# Mutations in a minibinder designed against a Saccharibacteria four-helix bundle protein

The target was a four-helix bundle protein from unclassified Candidatus Saccharibacteria.

Target sequence: MTGKIQNFTQLDAWRQSHELVLEVFRHCKKMPQYDSLKQQMERSALSITSNIAEGFGRQSFQDKKHFYIIARGSGYELLNQLIVAKDTGRLGEEEFDKLTQFSLDSTRLIHGLIRSLVKNDNTNS

Starting binder sequence: DDLDDDADFVEEIERGMKRLAARARGIRSPEDVDIDDLSDEEFERLLIEVARELRDRRARRRA

Here is the predicted structure of the unmutated complex.
């Protein structure tokens, strides 16, 4: 009974993605205020958690899947931005490896949410 | 060969994962692979591999 998920903050995908957001913002604090890549990284990270929360609040599995797919796509976008940050000298190798691992963990768990909807899809619910 | 935005990057990532999954499963057409049907372990493994390919390609351009 107590294991039922009642809000999006209880989802592992959301929790891992929130940790990713915190790590991205922590690193972005070191970047210049007007760095456009900083702004894109912050927006992409927040888009992940925002779309997980949005999908959780939707009633139909198709609507949920739509938003979780957007969240997963934002995870791909952030991964690209981390590569660009590394290649342009904004991230050292150690921080790149760390942030990349957070990003991959987030994206994997979002993928798991999407898979769970495929298993639980029903036309009457 | 027009790469527009982050949307094109998303397609490139998923195309790469489909290609790798099709190869591993003996499927002739990557388009027959449904990414959403991959196990969590397969998804993560393939995403890591495609990310490495993209990084390697970009490293060659820097040289």
């Amino acid at each position: 009974m107590t294991g039922k998920i009642q809000n999006f903050t209880q989802l592992d995908a959301w929790r891992q993605s929130h940790e990713l957001v915190l790590e991205v913002f922590r690193h972005c604090k070191k970047m210049p205020q007007y760095d456009s890549l900083k702004q894109q990284m912050e927006r992409s990270a927040l888009s992940i958690t925002s779309n997980i929360a949005e999908g959780f609040g939707r009633q139909s599995f198709q609507d949920k899947k739509h938003f979780y797919i957007i969240a997963r796509g934002s995870g791909y976008e952030l991964l690209n931005q981390l590569i660009v940050a590394k290649d342009t000298g904004r991230l050292g190798e150690e921080e790149f490896d760390k942030l990349t691992q957070f990003s991959l963990d987030s994206t994997r768990l979002i993928h798991g949410l999407i898979r769970s909807l495929v298993k639980n899809d029903n036309t009457n619910s | 060969d027009d790469l527009d935005d982050d949307a094109d990057f998303v397609e490139e990532i998923e195309r790469g994962m489909k290609r790798l999954a099709a190869r591993a499963r003996g499927i002739r057409s990557p388009e027959d692979v449904d990414i959403d049907d991959l196990s969590d372990e397969e998804f993560e493994r393939l995403l890591i591999e495609v990310a490495r390919e993209l990084r390697d390609r970009r490293a060659r351009r820097r040289a």

All structures and mutational effects described here were computed, and none was measured experimentally.

## 1. Val10Pro

Val10, in the binder's first helix, rested against target Gly73 and Tyr76. With proline in its place, predicted binding was essentially unchanged. Pro10 kept these contacts and also reached target Glu77. Although proline often disrupts helices, its compact ring apparently substituted adequately for valine here. The starting design remained the parent.

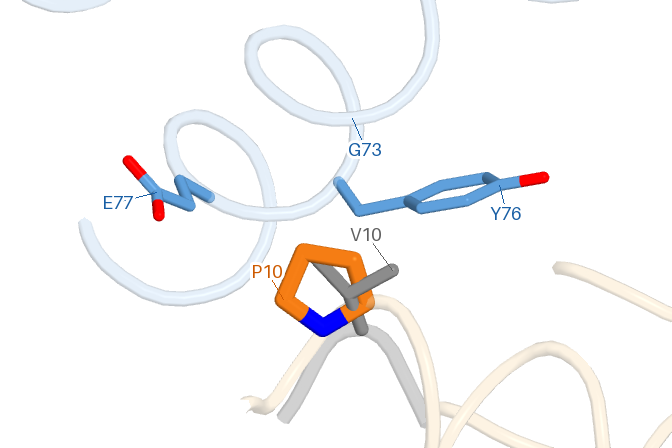
Val10Pro with target Gly73, Tyr76 and Glu77, showing the old side chain in gray, the new one in orange and target residues in blue. Here and below, any dashes link polar atoms that lie close in one sampled model; the text follows the consensus of the predictions, so the two can differ.

## 2. Ile48Val

In the binder's second helix, Ile48 lay against target Leu104. Shortening it to valine made no appreciable difference to predicted binding. Val48 still touched Leu104, suggesting that the extra carbon of isoleucine contributed little. The mutation was not retained.

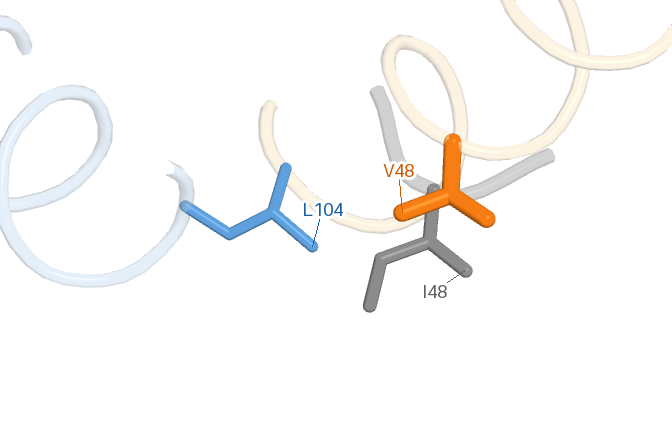
Ile48Val beside target Leu104.

## 3. Glu44Met

Glu44, also in the second helix, packed and formed a salt bridge with target Arg108, but sat near the like-charged target Asp105. Methionine improved predicted binding greatly. Met44 stayed against Arg108 and gained a hydrophobic contact with target Leu104, while binder Asp6 acquired a hydrogen bond to target Asn80. Covering the leucine and removing the repulsion from Asp105 probably outweighed the lost salt bridge. This variant became the parent.

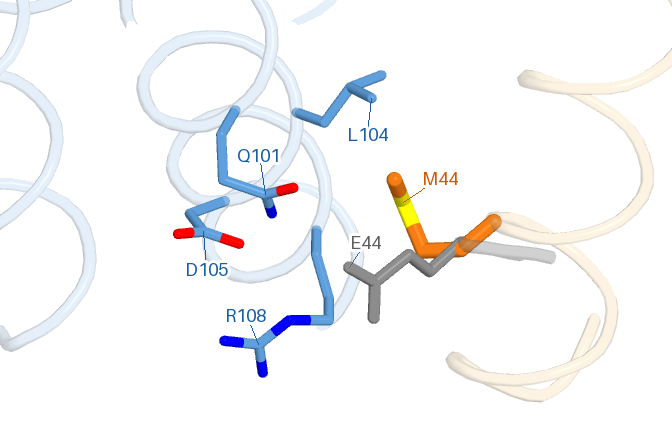
Glu44Met with target Gln101, Leu104, Asp105 and Arg108.

## 4. Glu14Asn and Asp40His

Glu14, in the first helix, formed a salt bridge with target Arg72 and both packed against and hydrogen-bonded to target Tyr76. Asp40, in the second helix, paired with target Arg115. Predicted binding of the double mutant was sharply reduced, and it was discarded. Asn14 kept only the hydrogen bond, and His40 lay against target Arg108 and Gly112. Losing acidic partners for these arginines may have been costly, but the effects of the mutations could not be separated.

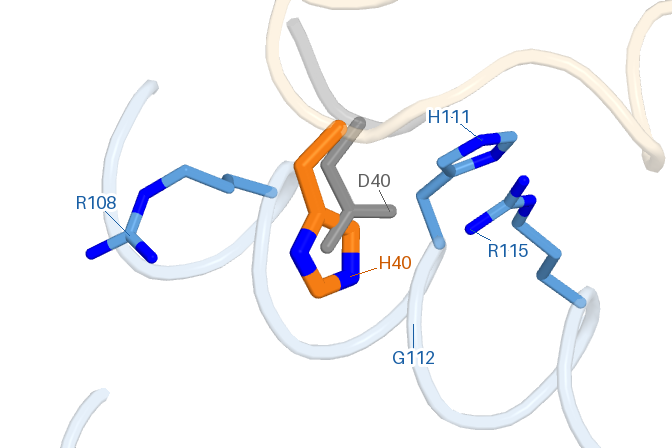
Asp40His with target Arg108, His111, Gly112 and Arg115.

## 5. Asp6Asn and Arg55Glu

In the first helix, Asp6 hydrogen-bonded to target Asn80 and Gln81. In the second, Arg55 lay on target Ile83 and Phe96 and formed a salt bridge with Asp87, close to the target's positive Lys86. Together the mutations greatly reduced predicted binding. Asn6 bonded to target Gln40 and Asn80. Glu55 paired with Lys86 and still touched Ile83, but lost Phe96 and faced the like charge of Asp87. Charge reversal thus traded one repulsion for another, a possible cause alongside the change at position 6. The parent was kept.

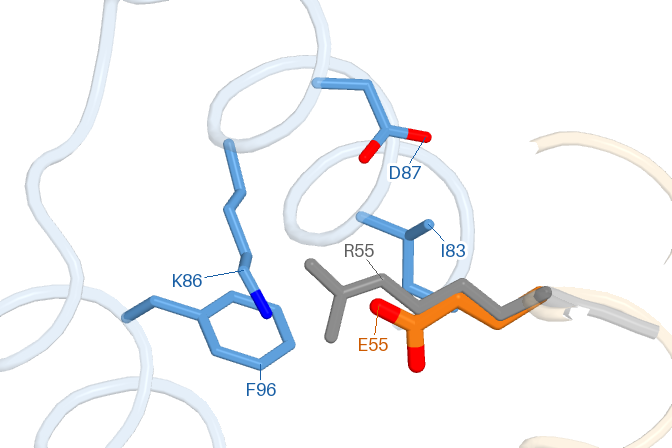
Arg55Glu with target Ile83, Lys86, Asp87 and Phe96.

## 6. Asp40Gln

This variant replaced only Asp40, the salt-bridge partner of target Arg115. Predicted binding was about the same as the parent's. Gln40 packed against target Arg108 and Gly112 and hydrogen-bonded to the Arg108 backbone, while the backbone of binder Asp37 bonded to Arg115. The salt bridge therefore appeared replaceable, which cast some suspicion on Glu14Asn in variant 4, although histidine might behave differently from glutamine. The parent did not change.

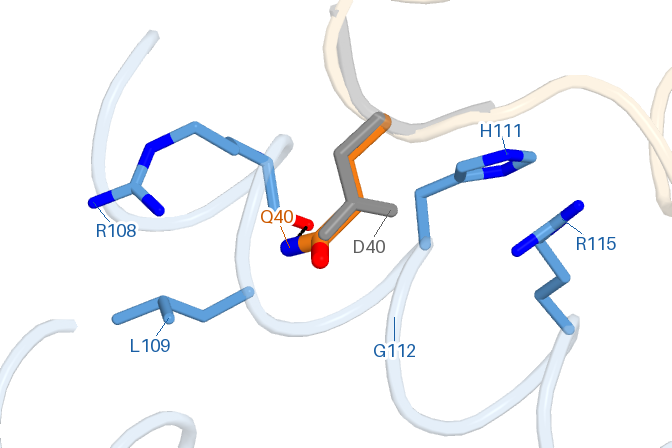
Asp40Gln with target Arg108, Leu109, His111, Gly112 and Arg115.

## 7. Leu3Gln and Phe43Met

Leu3, near the binder's N terminus, only grazed target Gln40, whereas Phe43 in the second helix sat among target Arg72, Tyr76, Thr107 and His111. A large reduction in predicted binding followed, and neither mutation was kept. Gln3 made no persistent contact, and Met43 touched the same residues as phenylalanine had. The contacts offered little explanation, although a flexible methionine might fill this site less well than a flat aromatic ring.

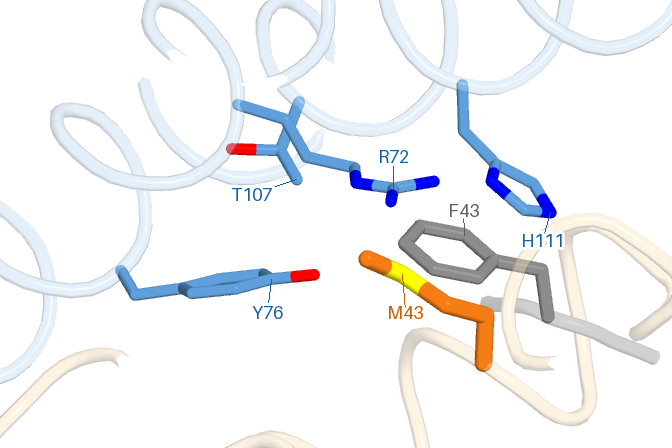
Phe43Met with target Arg72, Tyr76, Thr107 and His111.

## 8. Phe43Gln

Here Phe43 alone was mutated, removing the ring that lay among target Arg72, Tyr76, Thr107 and His111. Predicted binding was severely reduced. The variant could not be placed reliably on the target, so no contacts were assigned to Gln43. A polar amide was probably a poor substitute for the nonpolar ring, and phenylalanine was retained.

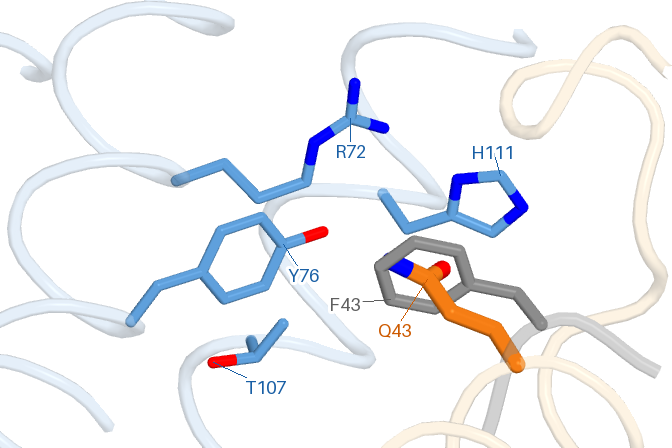
Phe43Gln and target Arg72, Tyr76, Thr107 and His111.

## 9. Asp6Asn and Ile35Gln

Asp6 hydrogen-bonded to target Asn80 and Gln81, and Ile35, in the binder's loop, lightly brushed target Arg72 and His111. The pair of mutations left predicted binding much reduced and was rejected. Asn6 kept the bond to Asn80 and touched target Glu77, while Gln35 made only marginal contact with His111. Binder Glu14 also lost its salt bridge to Arg72 and its hydrogen bond to target Tyr76. This indirect disturbance may have mattered, but could not be traced to either mutation.

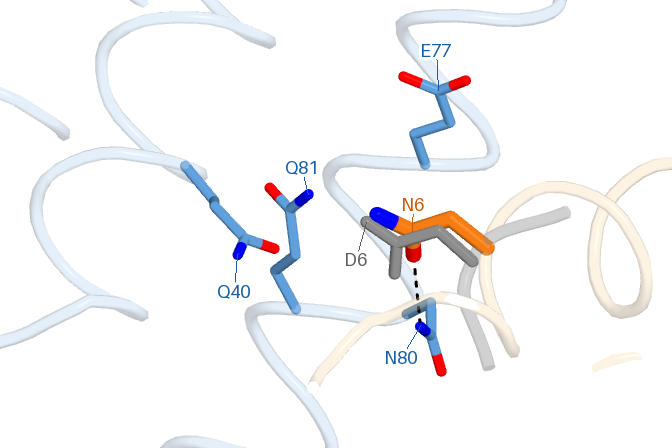
Asp6Asn with target Gln40, Glu77, Asn80 and Gln81.

## 10. Arg55Leu

Arg55 contacted target Ile83 and Phe96 and paired with Asp87, near target Lys86. Leucine at this position reduced predicted binding substantially. Leu55 touched only Ile83, and relief from the Lys86 repulsion evidently did not compensate. As with glutamate in variant 5, the Phe96 contact and the Asp87 salt bridge disappeared, suggesting that arginine's reach and positive charge suited this site. Arg55 was kept.

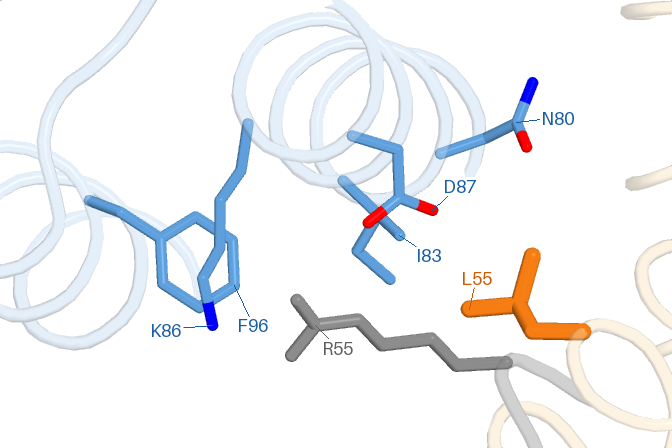
Arg55Leu with target Asn80, Ile83, Lys86, Asp87 and Phe96.

## 11. Phe9Asn

Phe9 projected from the first helix onto target Tyr76, Leu79, Asn80 and Ile83. On mutation to asparagine, predicted binding was greatly reduced. Asn9 scarcely reached Asn80 and lost the other contacts. The small polar side chain probably left a largely hydrophobic patch uncovered, and the variant was not pursued.

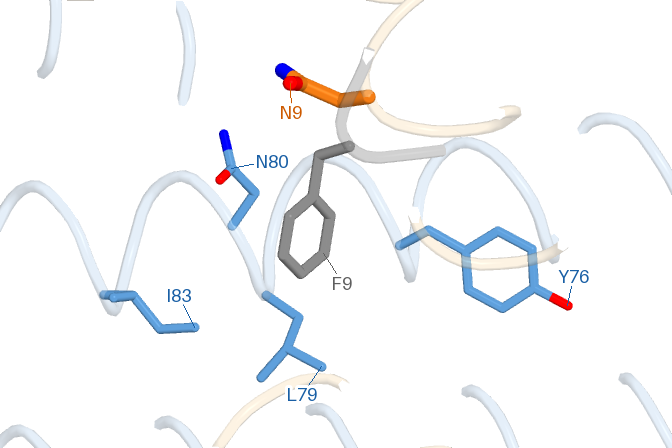
Phe9Asn with target Tyr76, Leu79, Asn80 and Ile83.

## 12. Leu47Phe and Arg58Val

Both residues belonged to the second helix, where Leu47 packed against target Tyr76 and Leu104 and Arg58 hydrogen-bonded to target Asn80. Predicted binding was reduced, so the parent stood. Phe47 extended its contacts to target Leu79 and Thr107, but Val58 had no lasting partner, and binder Asp6 also lost its bond to Asn80. Either the lost hydrogen bonds or crowding by the larger ring could have been responsible.

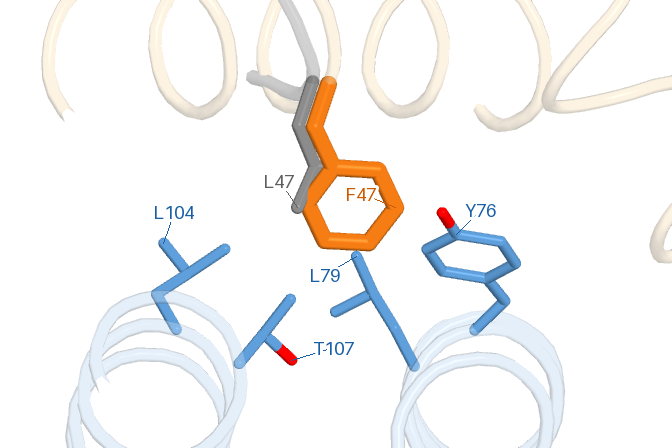
Leu47Phe with target Tyr76, Leu79, Leu104 and Thr107.

## 13. Phe9Asn and Arg58Ser

This variant altered Phe9, which covered target Tyr76, Leu79, Asn80 and Ile83, and Arg58, which bonded to Asn80. The result was a large reduction in predicted binding, and neither mutation was adopted. Asn9 again only skimmed Asn80. Ser58 hydrogen-bonded to target Asp87, which lost its salt bridge with binder Arg55. Because Phe9Asn alone had caused a large loss, it could account for the outcome, leaving the effect of Arg58Ser unknown.

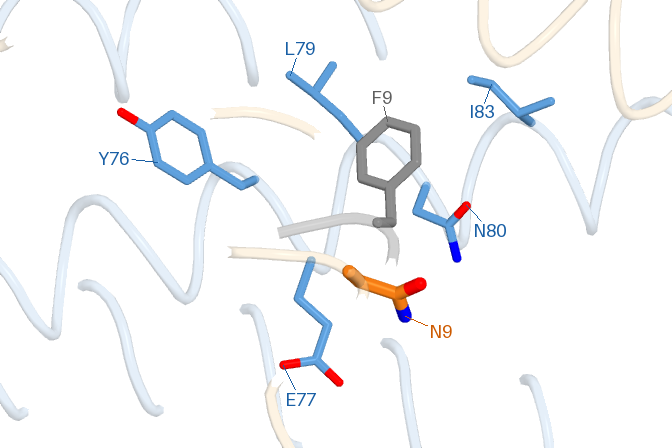
Phe9Asn with target Tyr76, Glu77, Leu79, Asn80 and Ile83.

## 14. Val10Pro and Glu41Asp

In the parent, Val10 touched target Tyr76, and Glu41 in the second helix had no consistent target contact. This combination improved predicted binding. Pro10 lay against Tyr76 and target Glu77, Asp41 formed a salt bridge with target Arg108, and binder Asp40 also settled against that arginine. Asp41 may have restored the charge pairing given up with Glu44Met. Val10Pro had been neutral in the starting design, but neither mutation was tested alone in this parent, so the credit remained uncertain. Both were carried into the new parent.

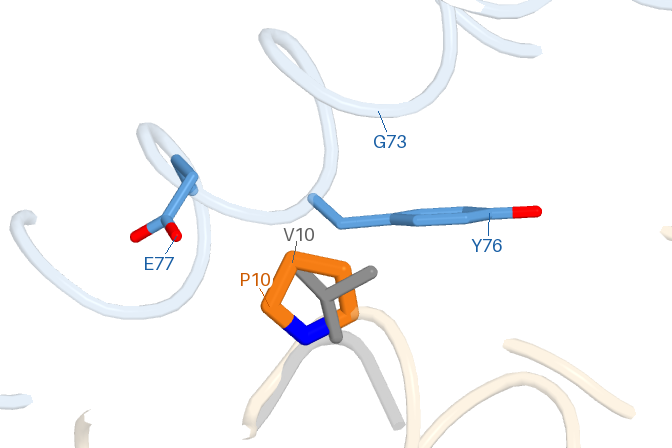
Val10Pro shown with target Gly73, Tyr76 and Glu77.

## 15. Phe9Ser

Phe9 now packed against target Tyr76 and Asn80. Serine in its place strongly reduced predicted binding. Ser9 made only slight contact with Asn80, and the salt bridge between binder Glu14 and target Arg72 was lost. Like asparagine, serine was probably too small and polar to replace the ring, and Phe9 stayed.

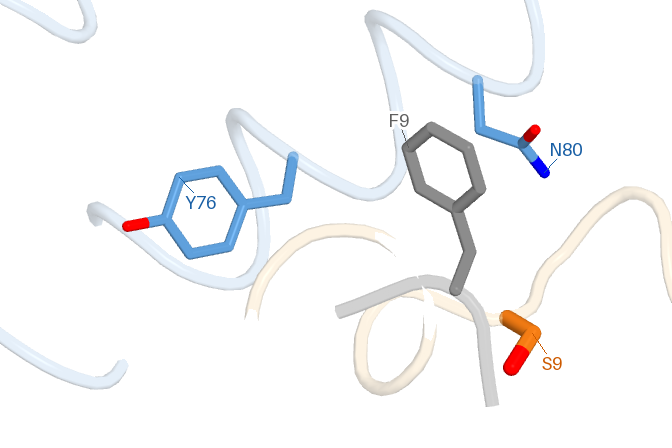
Phe9Ser with target Tyr76 and Asn80.

## 16. Phe43Met

Methionine was introduced on its own at Phe43, which contacted target Arg72, Tyr76, Thr107 and His111. Predicted binding was greatly reduced relative to the parent, which was retained. Met43 kept Thr107 and His111 but lost Arg72 and Tyr76. Together with variant 7, this suggested that hydrophobicity was insufficient and that the ring's shape mattered.

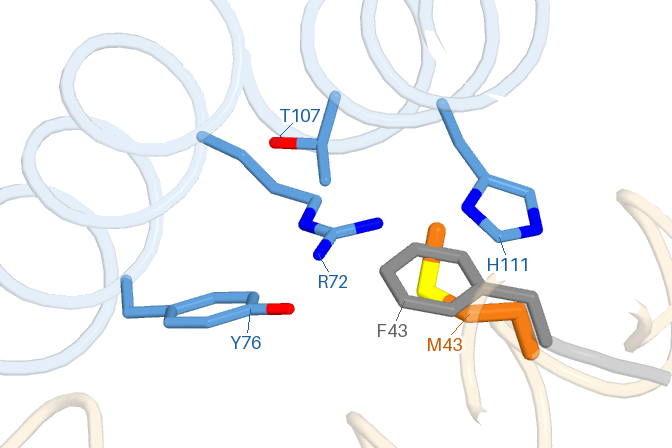
Phe43Met among target Arg72, Tyr76, Thr107 and His111.

## 17. Met44Asp and Leu47Tyr

Met44 lay on target Leu104 and Arg108, and the nearby Leu47 on target Tyr76 and Leu104. Mutating both reduced predicted binding. Asp44 formed a salt bridge with Arg108 but lost Leu104, resembling the original glutamate. Tyr47 reached target Leu79 and Thr107, as phenylalanine had. Uncovering Leu104 was a plausible cause, given variant 3, though the bulk of tyrosine may also have contributed. Neither mutation was carried forward.

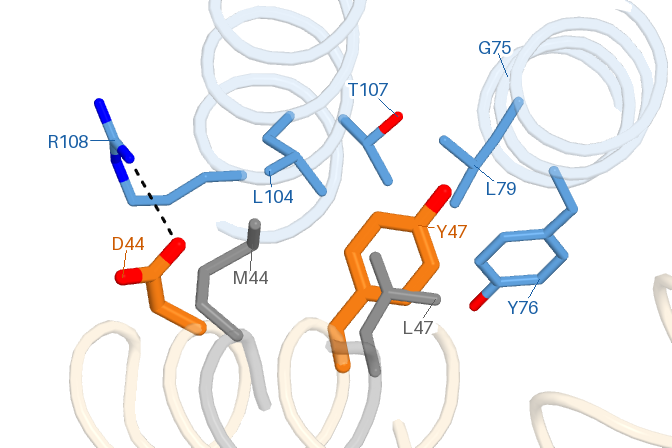
Met44Asp and Leu47Tyr with target Gly75, Tyr76, Leu79, Leu104, Thr107 and Arg108.

## 18. Phe43Trp

Phe43, lying among target Arg72, Tyr76, Thr107 and His111, was enlarged to tryptophan. Predicted binding was reduced, though less severely than with methionine or glutamine. Trp43 preserved these contacts and added target Arg108, while binder Asp36 lost its packing against target Lys65. An aromatic ring appeared preferable here, but the larger indole may have fitted less well. The parent was kept.

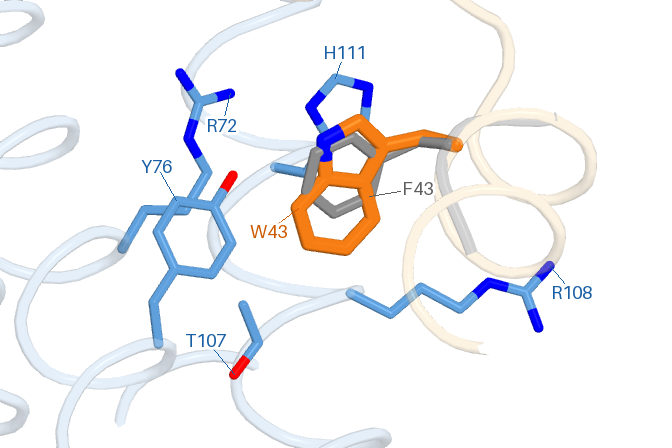
Phe43Trp with target Arg72, Tyr76, Thr107, Arg108 and His111.

## Final design and target preferences

Variant 14 was the best overall, differing from the start by Val10Pro, Glu41Asp and Glu44Met. Its predicted binding was greatly improved, and its interface was modelled with confidence.

Final binder sequence: DDLDDDADFPEEIERGMKRLAARARGIRSPEDVDIDDLSDDEFMRLLIEVARELRDRRARRRA

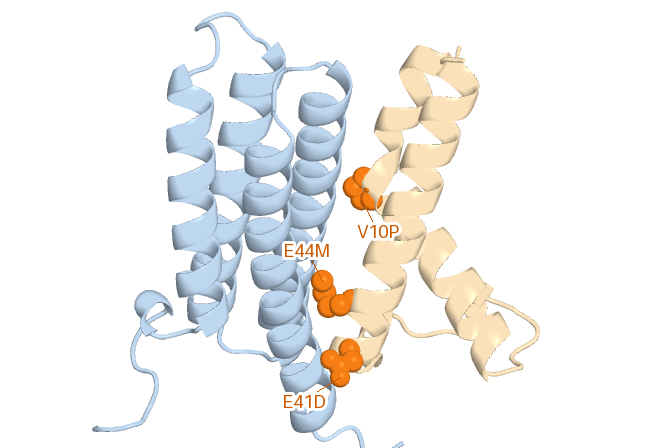
The final complex, with the target in pale blue, the binder in pale orange and side chains that differ from the start as orange spheres.

The predictions favored a nonpolar core around target Tyr76 and Leu104. Binder Phe9 and Phe43 flanked Tyr76, supported by Pro10, Ile13 and Leu47, and phenylalanine was preferred to every alternative tried at positions 9 and 43. Methionine at position 44, reaching Leu104, gave the clearest gain. Position 10 accepted valine or proline, and position 48 isoleucine or valine.

Around this core, the predictions favored complementary charges. Arginine at binder position 55 spanned target Ile83 and Asp87. In the final model, binder Glu14 paired with target Arg72, loop residue Asp36 with Lys65 and Arg72, and Asp41 with Arg108, although none of these was tested alone. Position 40 tolerated a neutral glutamine.

The computed results argued against small polar residues at position 9, nonaromatic or oversized residues at 43, acids at 44, and loss of the long basic side chain at 55. Aromatic residues at 47 and asparagine at 6 appeared only in double mutants with reduced predicted binding, so the evidence against them was weaker. Touching more of the target did not by itself improve predicted binding.